The starting design was a 118-residue nanobody, modelled with CDR2, CDR3 and part of its framework against two helical stretches and the C-terminal tail of a DUF1858 domain-containing protein from Desulfosarcina.

Target: MGINISESSTIKELLDQHPYLLHTFVDLGLMCVGCPADAFHNLSDVAKEYNLDKKKLMTRLEKVIDNVMAGKTNR

Starting design: QWQLVESGGGLVQAGGSLRLSCTASGFTVSTYIIGWYRQTAGNEREWVAFILDDGRIAYADSVKGRFTISRDNAKNTVYLQMNSLKPEDTAVYYCATLNLYTGEVDSWGQGTPVTVSS

Modelled complex:
Amino acid sequence: MGINISESSTIKELLDQHPYLLHTFVDLGLMCVGCPADAFHNLSDVAKEYNLDKKKLMTRLEKVIDNVMAGKTNR
Amino acid sequence: QWQLVESGGGLVQAGGSLRLSCTASGFTVSTYIIGWYRQTAGNEREWVAFILDDGRIAYADSVKGRFTISRDNAKNTVYLQMNSLKPEDTAVYYCATLNLYTGEVDSWGQGTPVTVSS
């Protein structure tokens, strides 16, 4: 089970592989999740536009992916 | 009180099919991410498939093309149709609710055993 995302990954690529990230992106305030423009916005662009710490963004996404893939229980 | 109850497991010959059901009570399945996981003896649970609240679906590579997840909102039930079963699909199958924002499992079902004989 590998978590393989990078700051250059586009929103479209991430949602194609990990559709459950939709809610995380909405929670971060992204205005147009699931839109055709997702193919042109990567995680670095999102961090810049929303004034987010890029490392914290990546860590949050990786944690969600790991939780889903490993079946981690909230305890 | 929230419950998930799996059913439909059993013994089947390789190449056969089974349909697993996961029926929820106390909550509406269409408002959560519902996942199927499986576990063989001595190993960690492995995700198999999930269906999102908006209906998007994903499968593990090992089951793509053979398994189909679906949801019947009227029956508050999620199904896993398992076709072309192989001995390596032998496991206890669990359904689970996943937190929309963390991806952590909030609730597990009791599990339904599936044995695929050669």

Numbering ran sequentially along each chain, without an antibody scheme. CDR2 covered target Pro19 and Tyr20, with binder Asp53 hydrogen-bonded to target His23. CDR3 reached from target His23 and Asp27 across to Asn67 and Val68, then paired its backbone with the tail. Framework residues Tyr37, Trp47 and Trp108 lined the target between Val68 and Thr73. All structures and outcomes were computed, and none was measured in an assay.

The first step changed binder leucine 52 to phenylalanine, tyrosine 101 to histidine and aspartate 106 to leucine. Predicted affinity decreased relative to the parent sequence, the best design so far. Leu52 had rested on target Pro19 and Tyr20, and Tyr101 on target His23 and Asp27, while Asp106 only grazed the tail. The variant could not be placed reliably, and no single substitution could be blamed.

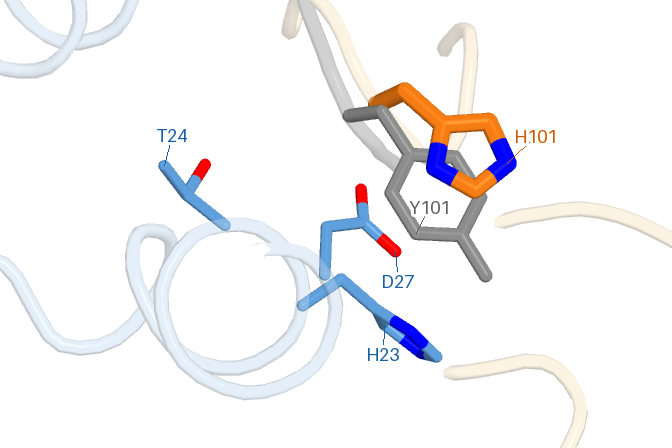
Tyrosine 101 to histidine beside target His23, Thr24 and Asp27, with the old side chain gray, the new one orange and target residues blue. These views use one predicted model apiece and draw its polar contacts as dashes; the text goes by what most predictions agree on, which may be fewer bonds.

Step 2 combined leucine 52 to tyrosine, arginine 56 to phenylalanine and threonine 102 to glutamine. In silico, affinity declined sharply. The original residues had touched target Pro19, Tyr20, Leu22 and Asn67, and the variant had no dependable binding mode. Three bulky replacements may have been hard to accommodate together.

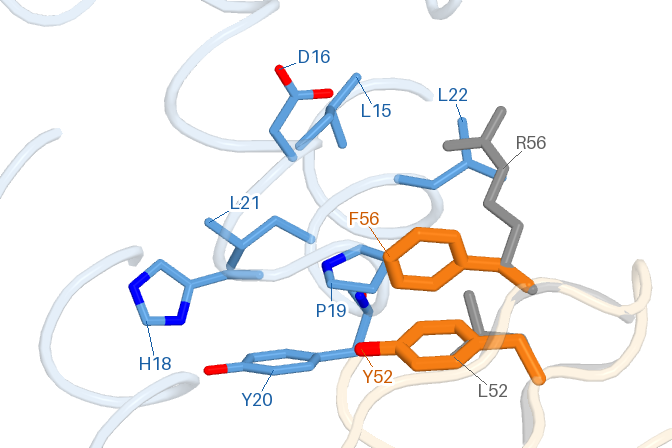
Leucine 52 to tyrosine and arginine 56 to phenylalanine, overlaid on the earlier pose near target Pro19, Tyr20 and Leu22.

With threonine 102 to serine, the binder was predicted to bind much like the parent sequence, which was retained. Both residues hydrogen-bonded to target Asn67 through their backbone, so the threonine methyl group appeared dispensable.

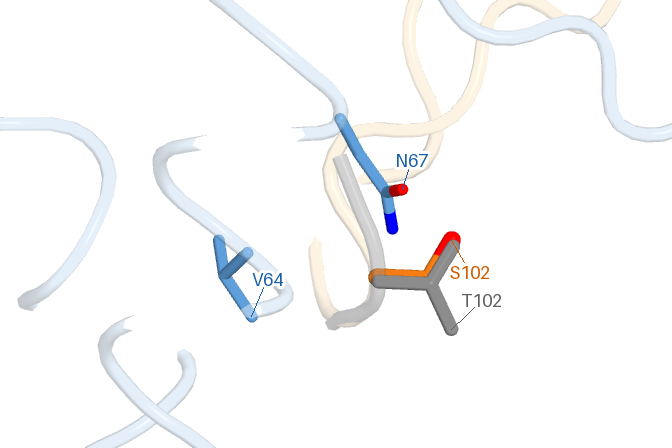
Threonine 102 to serine near target Val64 and Asn67.

Following arginine 56 to tyrosine, computed affinity decreased. Arg56 had lain against target Pro19 and Leu22, whereas the variant's placement was uncertain. A rigid ring may have followed that surface less well than a flexible chain.

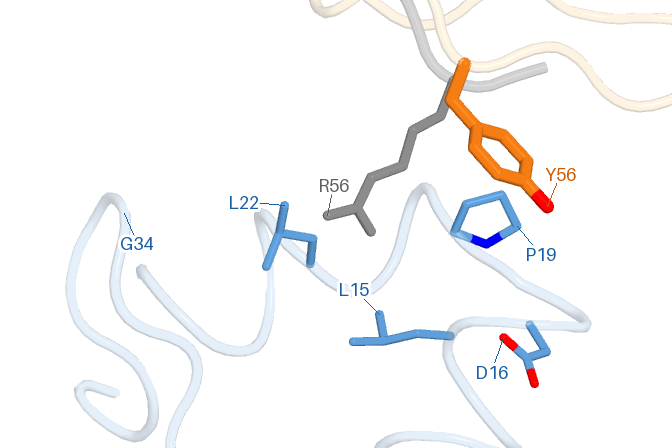
Arginine 56 to tyrosine near target Leu15, Pro19 and Leu22.

The isoleucine 33 to aspartate variant declined in modelled affinity. Ile33, in CDR1, had only brushed target Tyr20, yet no convincing complex emerged without it. A charge beside a largely nonpolar patch probably carried a cost, since carboxylates give up their water reluctantly.

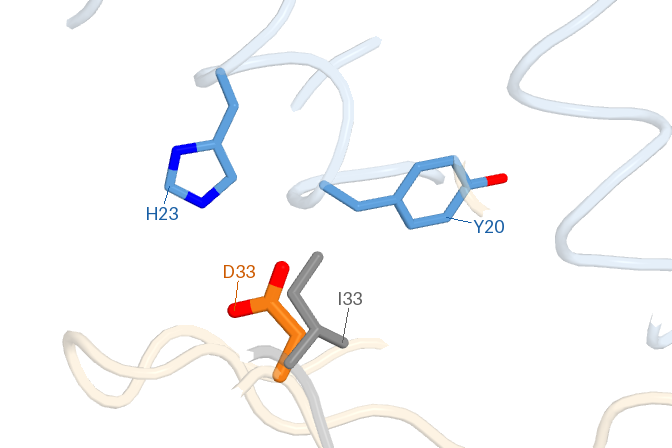
Isoleucine 33 to aspartate near target Tyr20 and His23.

Step 6 changed leucine 52 to valine, leucine 100 to proline and tyrosine 101 to leucine. This binder was predicted to bind more tightly and became the parent sequence. Val52 kept target Pro19 but released Tyr20. Pro100 still met target His23, and Leu101 still met target His23 and Asp27, though its backbone bond to target Thr24 was gone.

Elsewhere, binder Ile33 reached target His23, binder Asp54 reached target Leu22, and binder Gly103 formed a backbone hydrogen bond with target Val68. Binder Phe50 withdrew from target Pro19 and Tyr20. Smaller side chains and a stiffer CDR3 may have let the surfaces settle together, but the credit belonged to the three substitutions jointly.

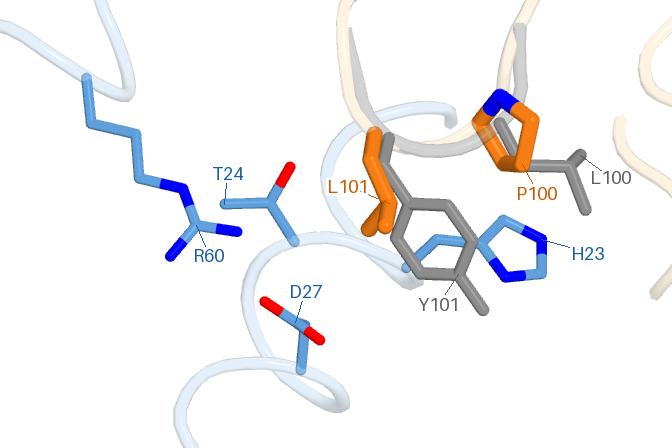
Tyrosine 101 to leucine and leucine 100 to proline near target His23, Thr24 and Asp27.

After arginine 56 to phenylalanine on this new parent sequence, predicted affinity fell steeply. Arg56 had leaned on target Pro19, and the variant found no reliable position. As with tyrosine, an aromatic ring seemed poorly suited to this site.

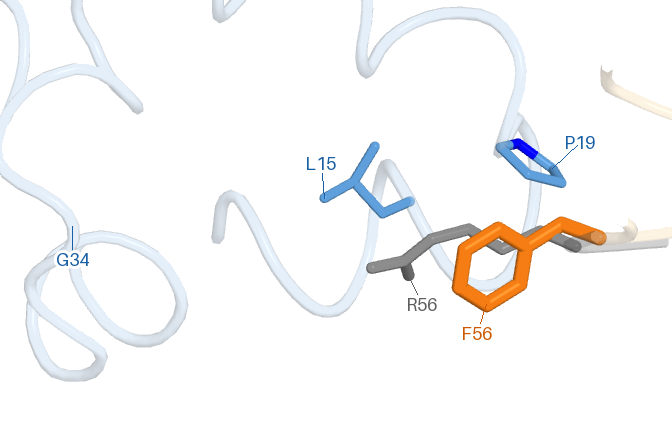
Arginine 56 to phenylalanine near target Leu15, Pro19 and Gly34.

In silico, the valine 52 to phenylalanine variant lost affinity. The ring added target Tyr20 to the existing Pro19 contact, but binder Ile33 lost that same tyrosine. Binder Asp54 also left target Leu22, and binder Arg56 shifted there from target Pro19. The larger residue apparently gained its contact at its neighbours' expense.

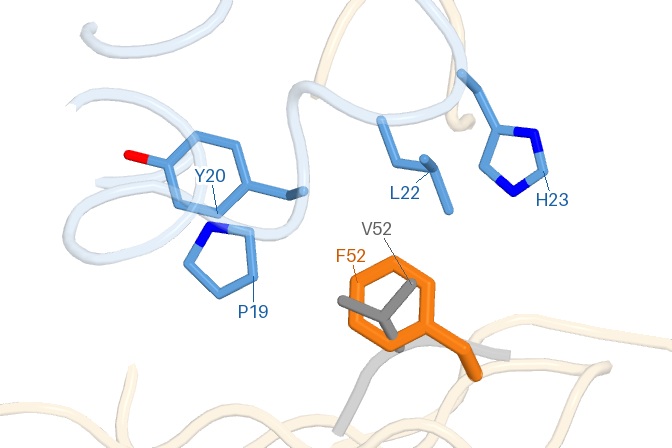
Valine 52 to phenylalanine near target Pro19, Tyr20, Leu22 and His23.

With glycine 103 to aspartate, binding was expected to be far looser. Gly103 had bonded backbone to backbone with target Val68, and the variant gave no trustworthy pose. Such a close approach probably left little room for a side chain, especially a charged one.

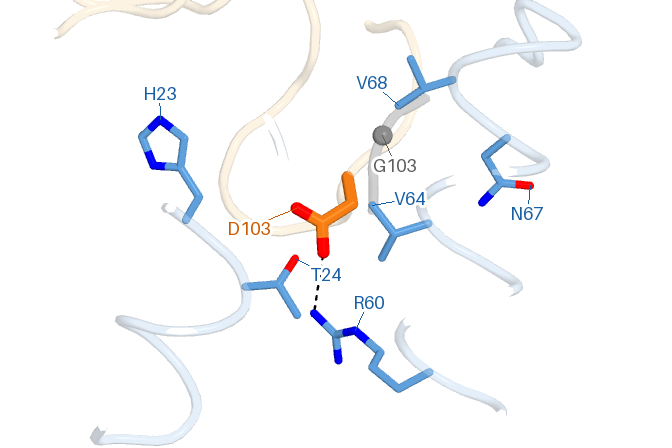
Glycine 103 to aspartate near target Val64, Asn67 and Val68.

Following glutamate 104 to aspartate in CDR3, computed affinity decreased. Glu104 had lain along target Asn67, Lys72 and Asn74. Of these, the shorter aspartate kept Asn74 and hydrogen-bonded to Asn67 but lost Lys72. The new bond seemingly did not repay the reduced packing.

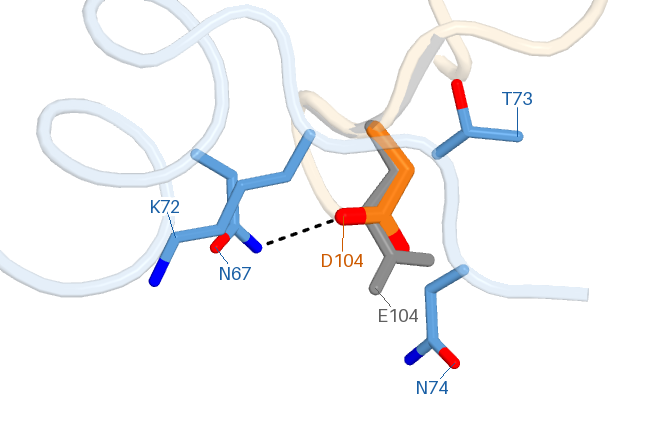
Glutamate 104 to aspartate near target Asn67, Lys72 and Asn74.

The leucine 101 to proline variant's modelled affinity declined relative to the parent sequence. Proline kept target Asp27 but no longer reached target His23, and a renewed contact between binder Phe50 and target Tyr20 did not compensate. Spanning both helix residues appeared useful at position 101.

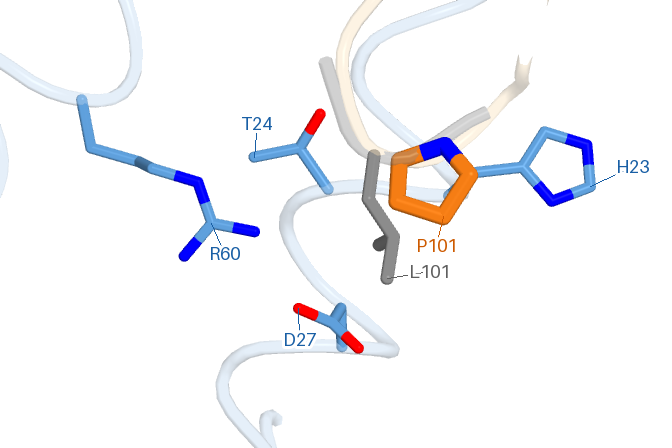
Leucine 101 to proline near target His23 and Asp27.

Step 12 changed phenylalanine 50 to leucine in CDR2. The binder was predicted to bind far more tightly, and the substitution was carried forward. Phe50 had touched target Val68, whereas Leu50 met target Tyr20. Binder Trp47 took over target Val68, and binder Val52 gained target Tyr20. The smaller hydrophobic residue probably allowed its neighbours to close in on both helical stretches.

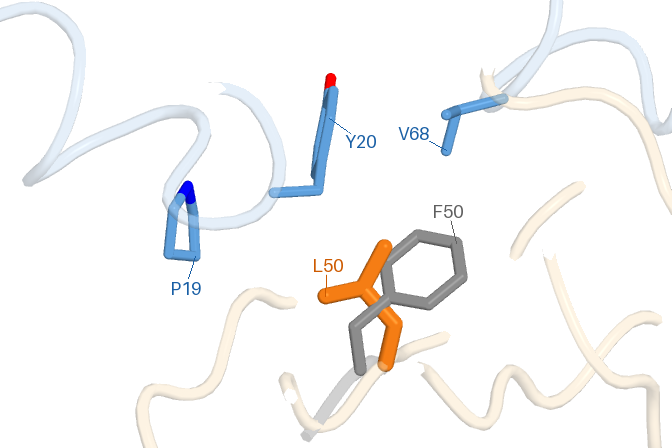
Phenylalanine 50 to leucine near target Pro19, Tyr20 and Val68.

After glutamate 104 to leucine, predicted affinity was maintained, and the parent sequence stayed. Leucine added target Lys72 and Thr73 to the contacts with Asn67 and Asn74. However, binder Trp47 lost target Val68, and binder Val105 lost its backbone bond to target Asn74. Gains and losses may have cancelled, and the negative charge looked inessential.

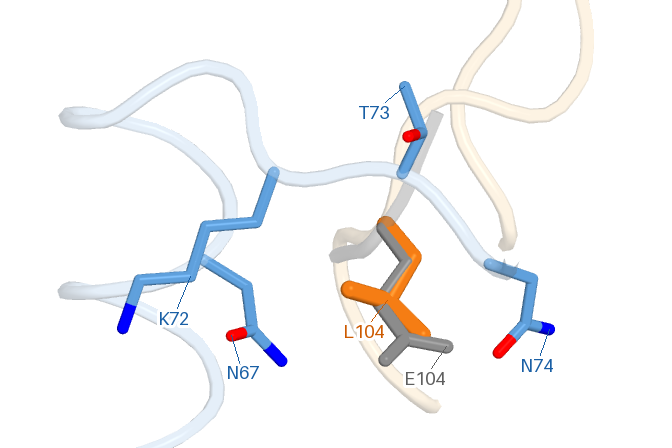
Glutamate 104 to leucine near target Asn67, Lys72, Thr73 and Asn74.

In silico, the proline 100 to glutamate variant was on par with the parent sequence and was not adopted. Glutamate lay against target His23, as proline and leucine had. Proline's rigidity therefore seemed unnecessary in this background.

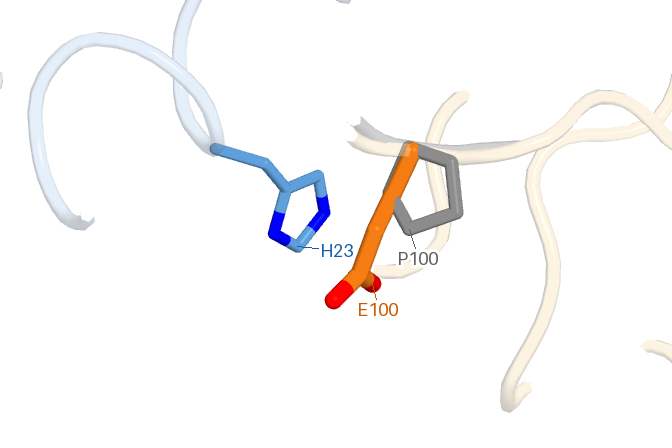
Proline 100 to glutamate beside target His23.

With valine 105 to histidine, the binder was predicted to hold the target more loosely. Histidine still touched target Gly71, but the backbone bonds to target Lys72 and Asn74 disappeared. Binder Trp108 lost its bond to target Thr73, and binder Trp47 and Glu104 lost packing, although binder Arg45 reached the tail. The ring likely disturbed the pairing between CDR3 and the tail.

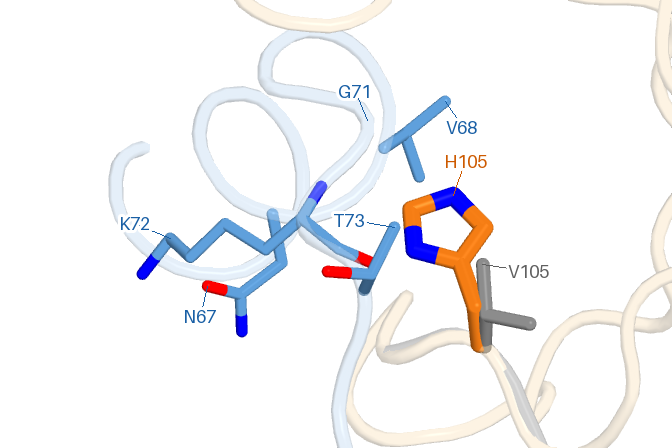
Valine 105 to histidine near target Gly71, Lys72 and Thr73.

Step 16 combined isoleucine 33 to leucine, valine 52 to glycine and leucine 98 to arginine. Computed affinity dropped greatly. Ile33 and Val52 had covered target Tyr20, Val52 also target Pro19, and Leu98 target Val68. No credible complex was obtained. Removing one nonpolar side chain and charging another were plausible causes, but neither was tested alone.

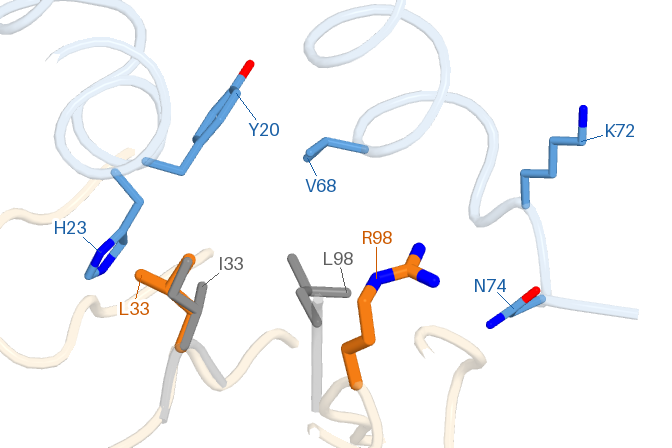
Leucine 98 to arginine and isoleucine 33 to leucine, overlaid on the earlier pose near target Tyr20, His23 and Val68.

The best design came from step 12 and carried phenylalanine 50 to leucine, leucine 52 to valine, leucine 100 to proline and tyrosine 101 to leucine. Its predicted binding was far better than the starting design's, with moderate confidence in the modelled interface.

Final design: QWQLVESGGGLVQAGGSLRLSCTASGFTVSTYIIGWYRQTAGNEREWVALIVDDGRIAYADSVKGRFTISRDNAKNTVYLQMNSLKPEDTAVYYCATLNPLTGEVDSWGQGTPVTVSS

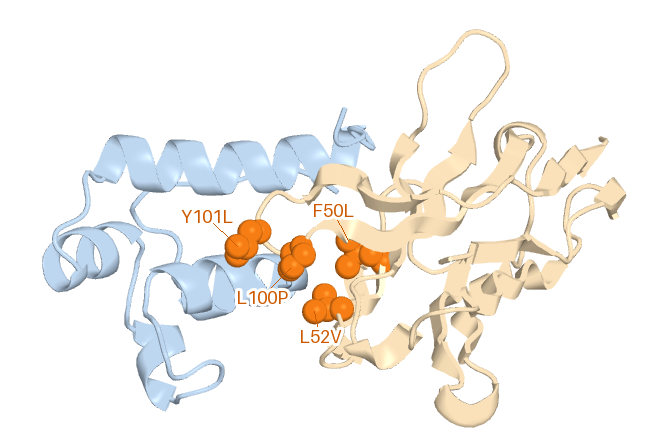
The final complex, with the target pale blue, the binder pale orange and side chains that differ from the start as orange spheres.

Overall, the predictions favored moderately sized aliphatic residues, binder Ile33, Leu50 and Val52, around target Pro19 and Tyr20, with flexible Arg56 alongside. Binder Asp53 and Leu101 held target His23, while binder Tyr37, Trp47 and Leu98 surrounded target Val68. Along CDR3, the predictions favored glycine at 103 and compact valine at 105, with backbone pairing to the tail flanked by binder Trp108. Binder position 100 tolerated glutamate, 102 serine and 104 leucine. The changes to avoid were aromatic rings at 50, 52 or 56, aspartate at 33, 103 or 104, proline at 101 and histidine at 105.